Minibinder substitutions against a Lachnospiraceae HIRAN domain protein

The target is a HIRAN domain-containing protein from Lachnospiraceae, possibly only part of the full chain, and the binder is a 76-residue minibinder.

Target sequence: MSKIGLFGKLFTKKDNPVSPDPVVSAPSKPVIPTKTDNFKVAGISSYMDNLMELAYENDDYEKTKKQIVDDFMYDEKIFQYDFLVSKVELIPEPENEYDSNAVKVVVDGVHIGYIKKGSCSRVKNLLSSGRVTDIDCSIFGGKYKVVWDRDEGYVLEEDEYHFGATVEITYKLETE

Starting binder: MSKFLSDEDLKKIAEKFGVDAEKLIEKAKEGGLPPTPREYIKKVVKLIIKEKGNLSREEKKEVLKEIIEFLEKKLQ

Predicted starting complex, target first:
């Protein structure tokens, strides 16, 4: 029994609810309401070598159709790469020759792109507000495998998404 | 819920890695459930990695491995 079969048993396709369960116990302290805004990262294609420095090979991607089925990993995309992001820095570049409003995106010390031009002013306003509680980045895409559970048997499909990234800024809501 | 990471599961994971359990539980529930089980596991891993800070590439990989192993043990 492989450790990967655990995912299939834990996350049955018939029991994949999207709603979070309510917390039964009272919170330890009052929490200021927050909101998370998402901002696209532009220029990823120009920084692909850098992006790949952040990639972890997903051993499950190398599994055969039989192994995927035996491990209960069917009906779910298995991407070639995982990204384990910890530190996200958003660095204004007022000296940028092409756009003095530009905001550089650096993930774990690696430059992966820029905040999309239309979002730079909003991002800079948030950064200067003193209300930001968290900055995260979701990196996605690349080659994937999926084994579909069909009436006539299991069917392996392989395809690819373009790499992309989204910066997620969480900030306290203003009272008044 | 029953087959996913409960508050008690997250508490045990937090204790294993020496991170704040209440913070982990709260952060894991923010923004709703990720669309796949693998993405949910990666969300929990990211929260731990961010709290510990300064982890090397190999240490991050080990965190992922240990959380997978914790879940495997839970099912046995």
């Amino acid at each position: 029994m492989s450790k990967i079969g655990l995912f299939g048993k834990l996350f049955t396709k018939k029991d994949n609810p999207v709603s979070p369960d309510p917390v039964v116990s009272a919170p330890s302290k009052p929490v200021i309401p927050t909101k998370t805004d998402n901002f696209k990262v532009a220029g990823i294609s120009s920084y692909m070598d850098n992006l790949m420095e952040l990639a972890y090979e997903n051993d499950d991607y190398e599994k055969t159709k039989k192994q995927i089925v035996d491990d209960f990993m069917y009906d779910e995309k298995i991407f070639q790469y995982d990204f384990l992001v910890s530190k996200v820095e958003l660095i204004p570049e007022p000296e940028n020759e092409y756009d003095s409003n530009a905001v550089k995106v650096v993930v774990d010390g690696v430059h992966i792109g820029y905040i999309k031009k239309g979002s730079c002013s909003r991002v800079k306003n948030l950064l200067s507000s003193g209300r930001v509680t968290d900055i995260d980045c979701s990196i996605f895409g690349g080659k994937y495998k999926v084994v579909w559970d069909r009436d006539e048997g299991y069917v392996l499909e392989e395809d690819e998404y373009h790499f992309g990234a989204t910066v997620e800024i969480t900030y306290k809501l203003e009272t008044e | 819920m029953s087959k996913f990471l409960s508050d008690e599961d997250l508490k045990k994971i937090a204790e294993k890695f020496g991170v704040d359990a209440e913070k982990l539980i709260e952060k894991a529930k923010e923004g709703g459930l990720p669309p796949t089980p693998r993405e949910y596991i990666k969300k929990v891993v990211k929260l731990i990695i961010k709290e510990k800070g300064n982890l090397s590439r190999e240490e991050k990989k080990e965190v992922l491995k240990e959380i997978i192993e914790f879940l495997e043990k839970k099912l046995q």

The site is mostly loops, where target Y56 and L84 offer nonpolar surface among the acidic D60, D82, D108 and D136. The starting binder meets it with helices 3 and 4, and also touches the target's hydrophobic N-terminal segment at L6, F7, L10 and F11. All structures and binding changes here are computed, and none has been checked by experiment. Each design modifies the running best and is compared with it, and substitutions always refer to the binder.

E72→Q leaves computed binding about the same. This helix 4 position loses its charge and trades contact with target L6 for L10. The pose shifts, with binder R38 leaving target N58, D60 and D82 for F11, F72 and M73. The starting binder remains the running best.

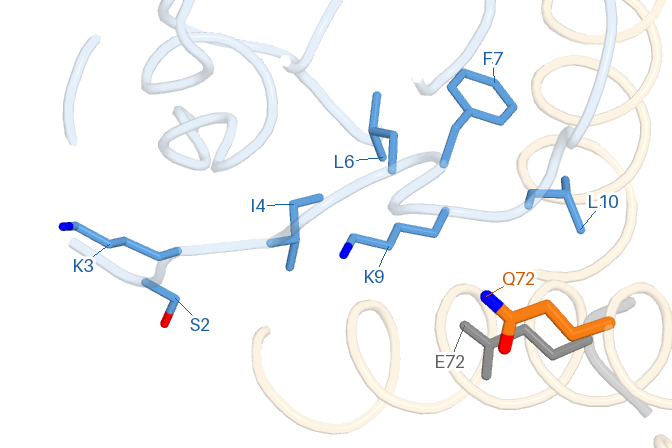
E72→Q near target L6, F7, K9 and L10, with the old side chain gray, the new one orange and target residues blue. Here and below, any dashes link polar atoms that lie close in one sampled model; only those that persist from model to model count as bonds in the text.

L47→I gives a predicted gain and becomes the running best. Neither side chain makes lasting contact with the target from this helix 3 position, so the effect is probably indirect. In the adjusted pose, binder L64 settles against target L84, and binder K46 against target D136.

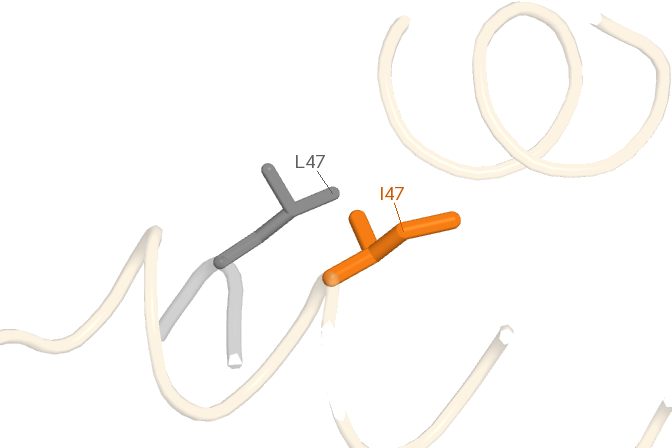
L47→I, with no target residue near enough to show.

With L55→D + E62→L, computed binding goes up, and both are carried forward. In the loop between helices 3 and 4, L55 only grazes target L10, whereas the aspartate rests on target S86, despite the like charge of target D108 nearby. Position 62 gives up its contact with target F7, and binder K42 gains one with target L84. Neither substitution can be credited alone.

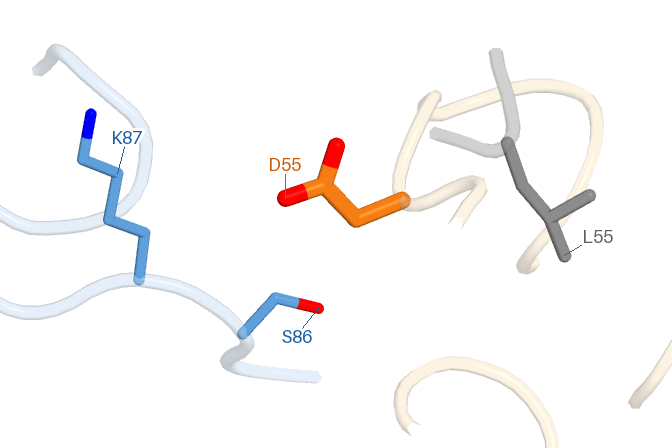
L55→D beside target S86 and K87, with the old binder overlaid on the new pose.

K42→L brings a large predicted loss. The helix 3 lysine lies along target D82 and L84 and forms a salt bridge with D82. Leucine still touches D82, but cannot pair with its charge and no longer reaches L84. The position seems to need both length and a positive tip.

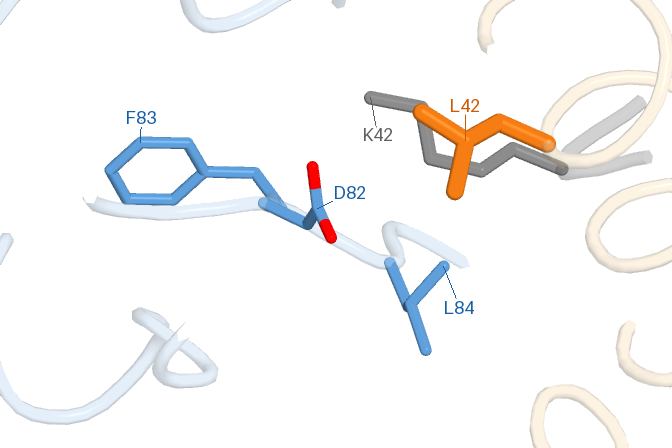
K42→L beside target D82, F83 and L84.

K46→G is expected to hurt. Glycine removes the salt bridge from helix 3 to target D136 and only brushes target V85 and S86. It also tends to destabilize helices, which may add to the cost.

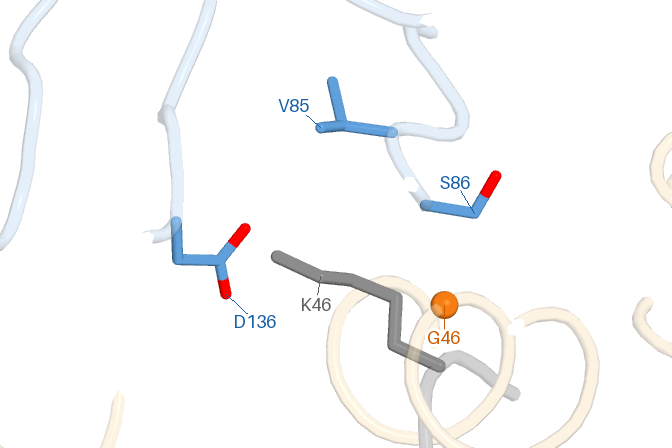
K46→G near target V85, S86 and D136.

For K42→L + L62→E, computed binding goes down sharply. Position 42 again loses the salt bridge to target D82 and the contact with target L84, while the restored E62 finds no stable partner. Since K42→L alone is also very costly, it is the likely cause.

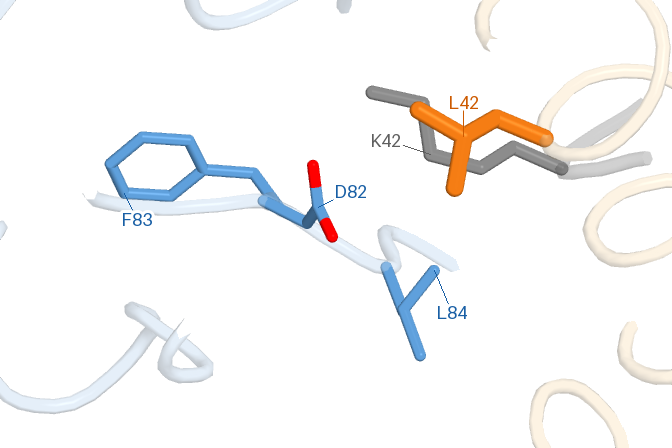
K42→L, from the design that also has L62→E, with target D82, F83 and L84.

K61→L comes out as a predicted loss. Both side chains lie against target Y56 from helix 4, so the local contacts do not explain it. The pose moves, however, separating binder V45 from target L84 and binder D55 from target S86.

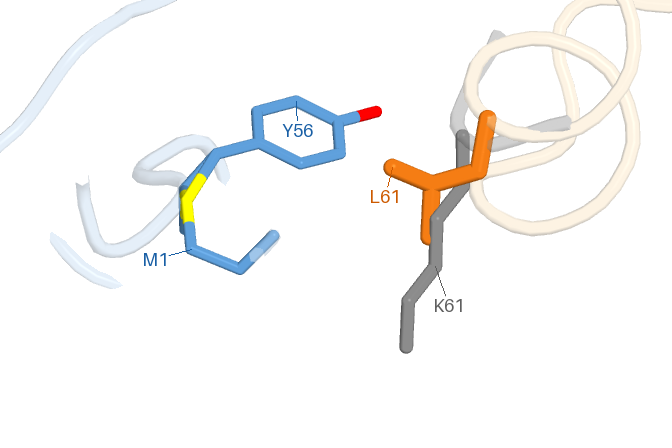
K61→L with target Y56 and M1.

Computed binding goes down with L64→Q + L75→V, both in helix 4. Glutamine keeps the contact with target L84 and adds a hydrogen bond to target D82, while the shorter valine lets go of target L6, K9 and L10. The cost could come from a polar group beside L84, from the lost packing, or from both.

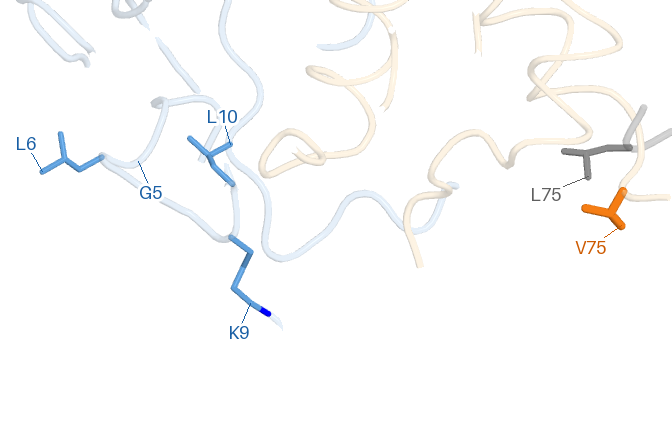
L75→V near target G5, L6, K9 and L10.

K3→E + K60→L is expected to hurt badly, and the complex can no longer be modelled with confidence. Binder K3 has no persistent contact beforehand. Binder K60, in helix 4, lies against target Y56 and L84, hydrogen-bonds to S86 and the L84 backbone, and forms a salt bridge with D108. Leucine can make none of those polar interactions, so it is the likelier culprit, though it is not tested alone.

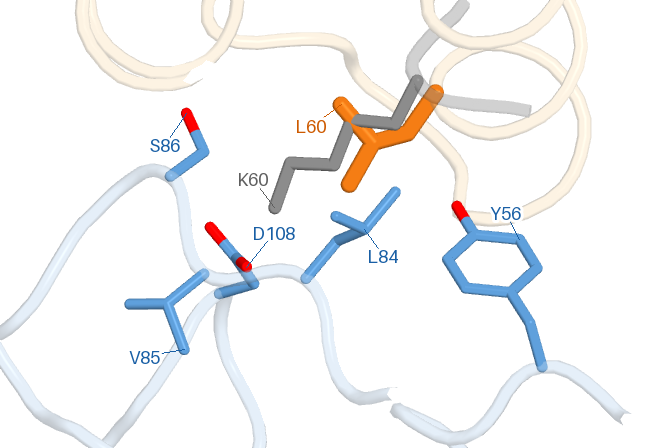
K60→L with target Y56, L84, V85, S86 and D108.

I41→V + R57→P produces a large predicted loss and a different pose. Position 41 moves from target F7 to F11. Binder R57 lies on target Y56 and hydrogen-bonds to the A55 backbone, whereas proline sits against target E53, L54 and V110. Proline cannot donate that bond and may distort helix 4, but its share of the loss is not isolated.

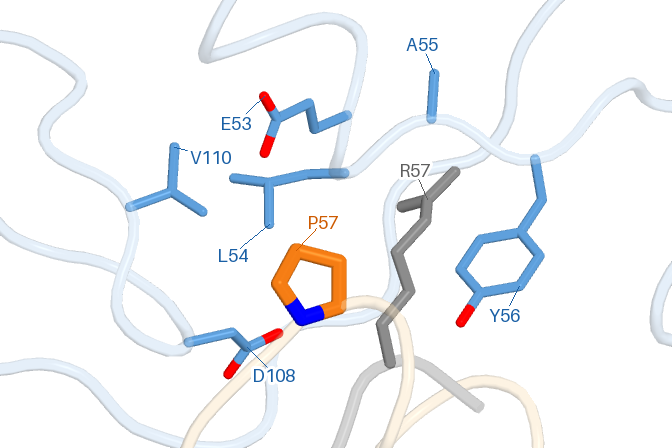
R57→P among target E53, L54, A55, Y56, D108 and V110.

I67→V + L71→F is expected to help, and this pair of helix 4 substitutions joins the running best. Position 67 stays clear of the target, while position 71 exchanges target L6 for L10. So small a change in contacts does not clearly account for the result.

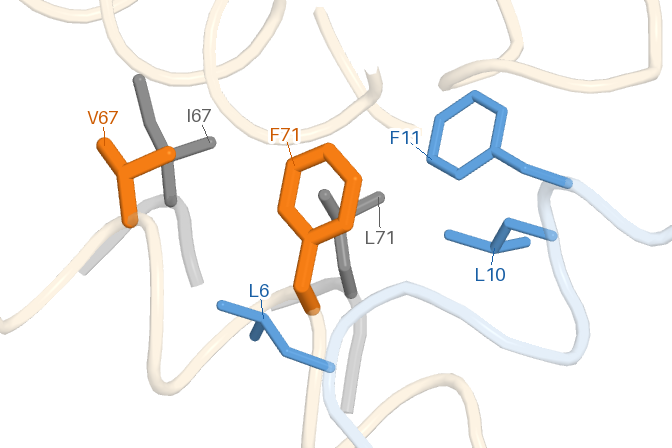
L71→F and I67→V, with target L6, L10 and F11.

D55→R sends computed binding steeply down. Arginine might seem a good match for target D108, but it finds no lasting partner and gives up the contact with target S86. As the pose shifts, binder R38 also loses target N58 and D60. The short, acidic aspartate may fit better among the binder's many positive side chains.

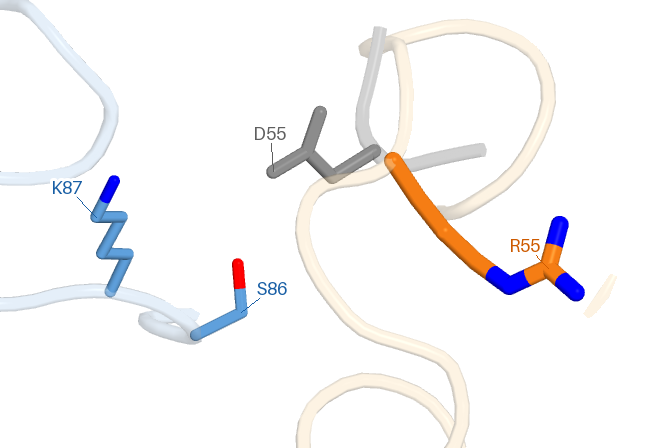
D55→R near target S86 and K87.

F4→T makes no appreciable difference to predicted binding and is not kept. The phenylalanine, in the binder's N-terminal loop, rests on target F11, while threonine only skims target L10. That aromatic contact appears dispensable.

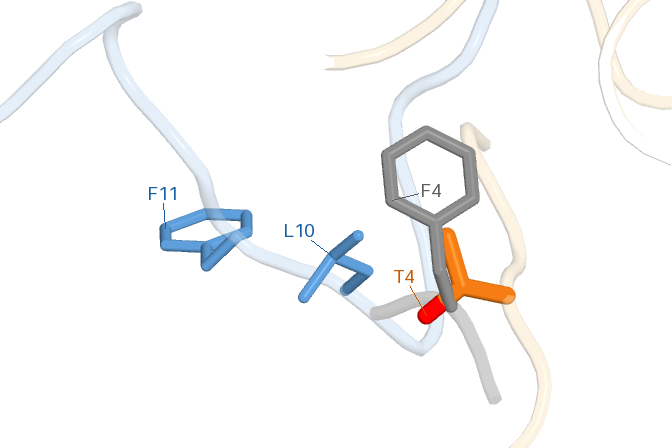
F4→T near target L10 and F11.

I49→M results in a large predicted loss. Either side chain makes only marginal contact with target S86 from helix 3, which leaves the size of the effect unexplained. The pose does shift, taking binder P37 off target F11 and binder F71 and L75 off target L10.

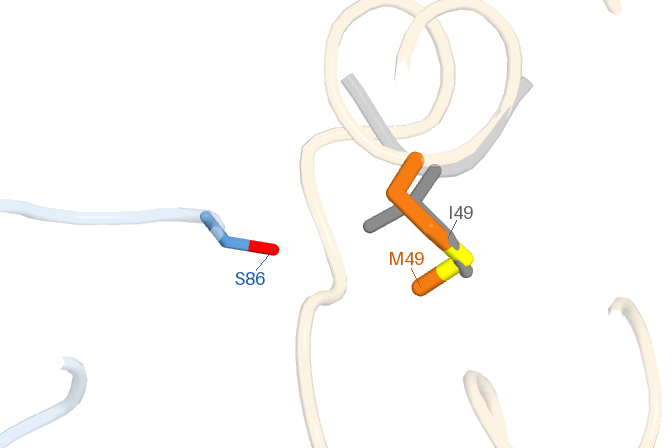
I49→M next to target S86.

With K46→Y + D55→T, computed binding goes down a long way. Tyrosine lies against target V85 and D136, but offers D136 a neutral hydrogen bond in place of the salt bridge. Threonine keeps only a glancing contact with target S86, and binder K42 and V45 come away from target L84. Either substitution could contribute, as the running best also suffers when each position is changed alone.

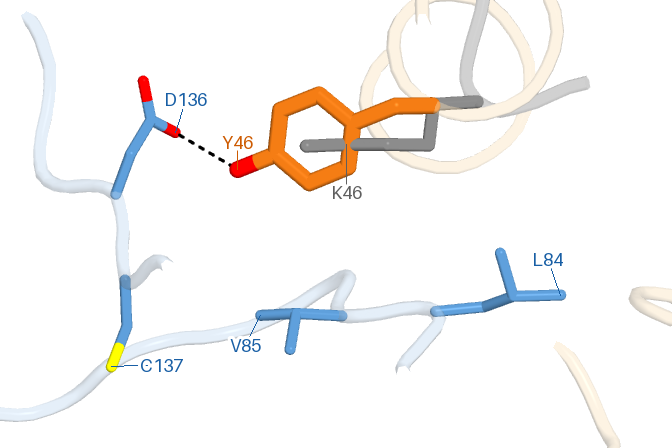
K46→Y with target L84, V85, D136 and C137.

K60→R + L75→F is another large predicted loss. Arginine retains target Y56, the L84 backbone bond and the D108 salt bridge, but loses the packing on L84 and the hydrogen bond to S86. Phenylalanine at 75 loses target L6 and L10. Charge alone may be insufficient at 60, although the pairing prevents a firm conclusion.

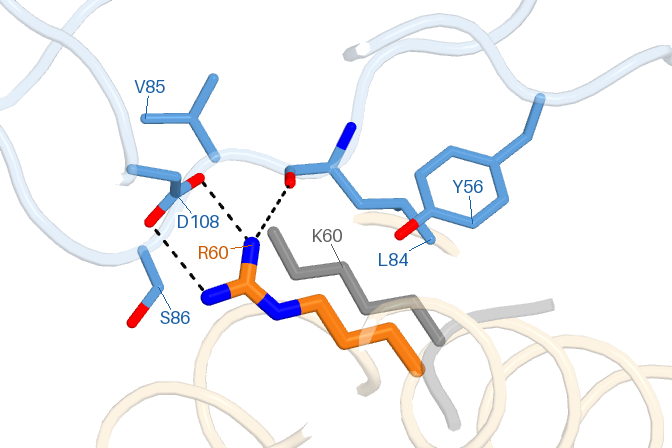
K60→R with target Y56, L84, V85, S86 and D108.

F71→A yields a predicted gain and is kept. Alanine drops the contact with target L10, and binder P37 and L75 also lose contacts with the target's N-terminal segment. In the shifted pose, binder K3 hydrogen-bonds to the backbone of target Y74. A bulky side chain at 71 thus appears unnecessary, and the benefit may come from the repositioning.

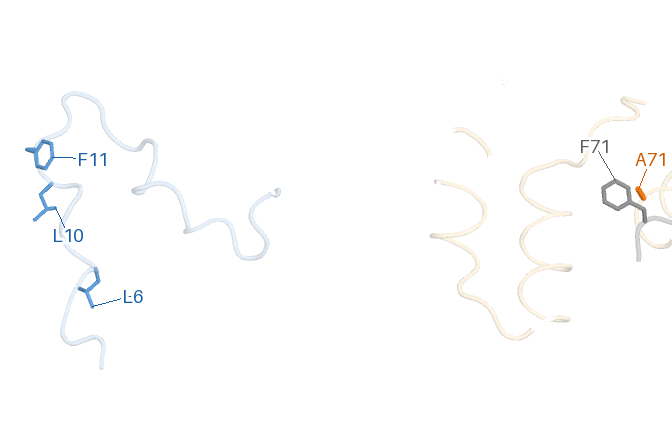
F71→A with target L6, L10 and F11.

This last design is the overall best, carrying L47→I + L55→D + E62→L + I67→V + L71→A. It shows a large predicted gain over the start, with a confidently modelled interface.

Final binder: MSKFLSDEDLKKIAEKFGVDAEKLIEKAKEGGLPPTPREYIKKVVKIIIKEKGNDSREEKKLVLKEVIEFAEKKLQ

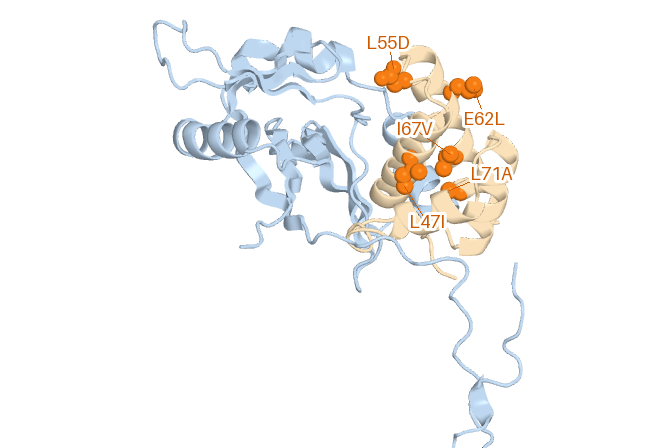
The final complex, with the target pale blue, the binder pale orange and side chains that differ from the start as orange spheres.

The predictions favor a binder that covers target Y56 and L84 and pairs long, positive side chains with the surrounding aspartates. On helix 3, that means lysine at 42 for target D82 and L84 and lysine at 46 for target D136. Binder R38 reaches target N58, D60 and D82, and V45 covers L84, though neither is tested by substitution. On helix 4, the preferred set is K61 on target Y56, along with R57 for Y56 and the nearby backbone, K60 for L84, S86 and D108, and a nonpolar L64 across Y56 and L84. The evidence for those last three comes only from paired substitutions.

Around this core, the models prefer aspartate at 55 beside target S86, isoleucine at 47 and 49, and a small side chain at 71. They disfavor replacing the interface lysines with uncharged residues, or putting arginine at 55 or methionine at 49. Packing against the target's N-terminal segment appears optional, since the best predicted binder has no steady contact with it.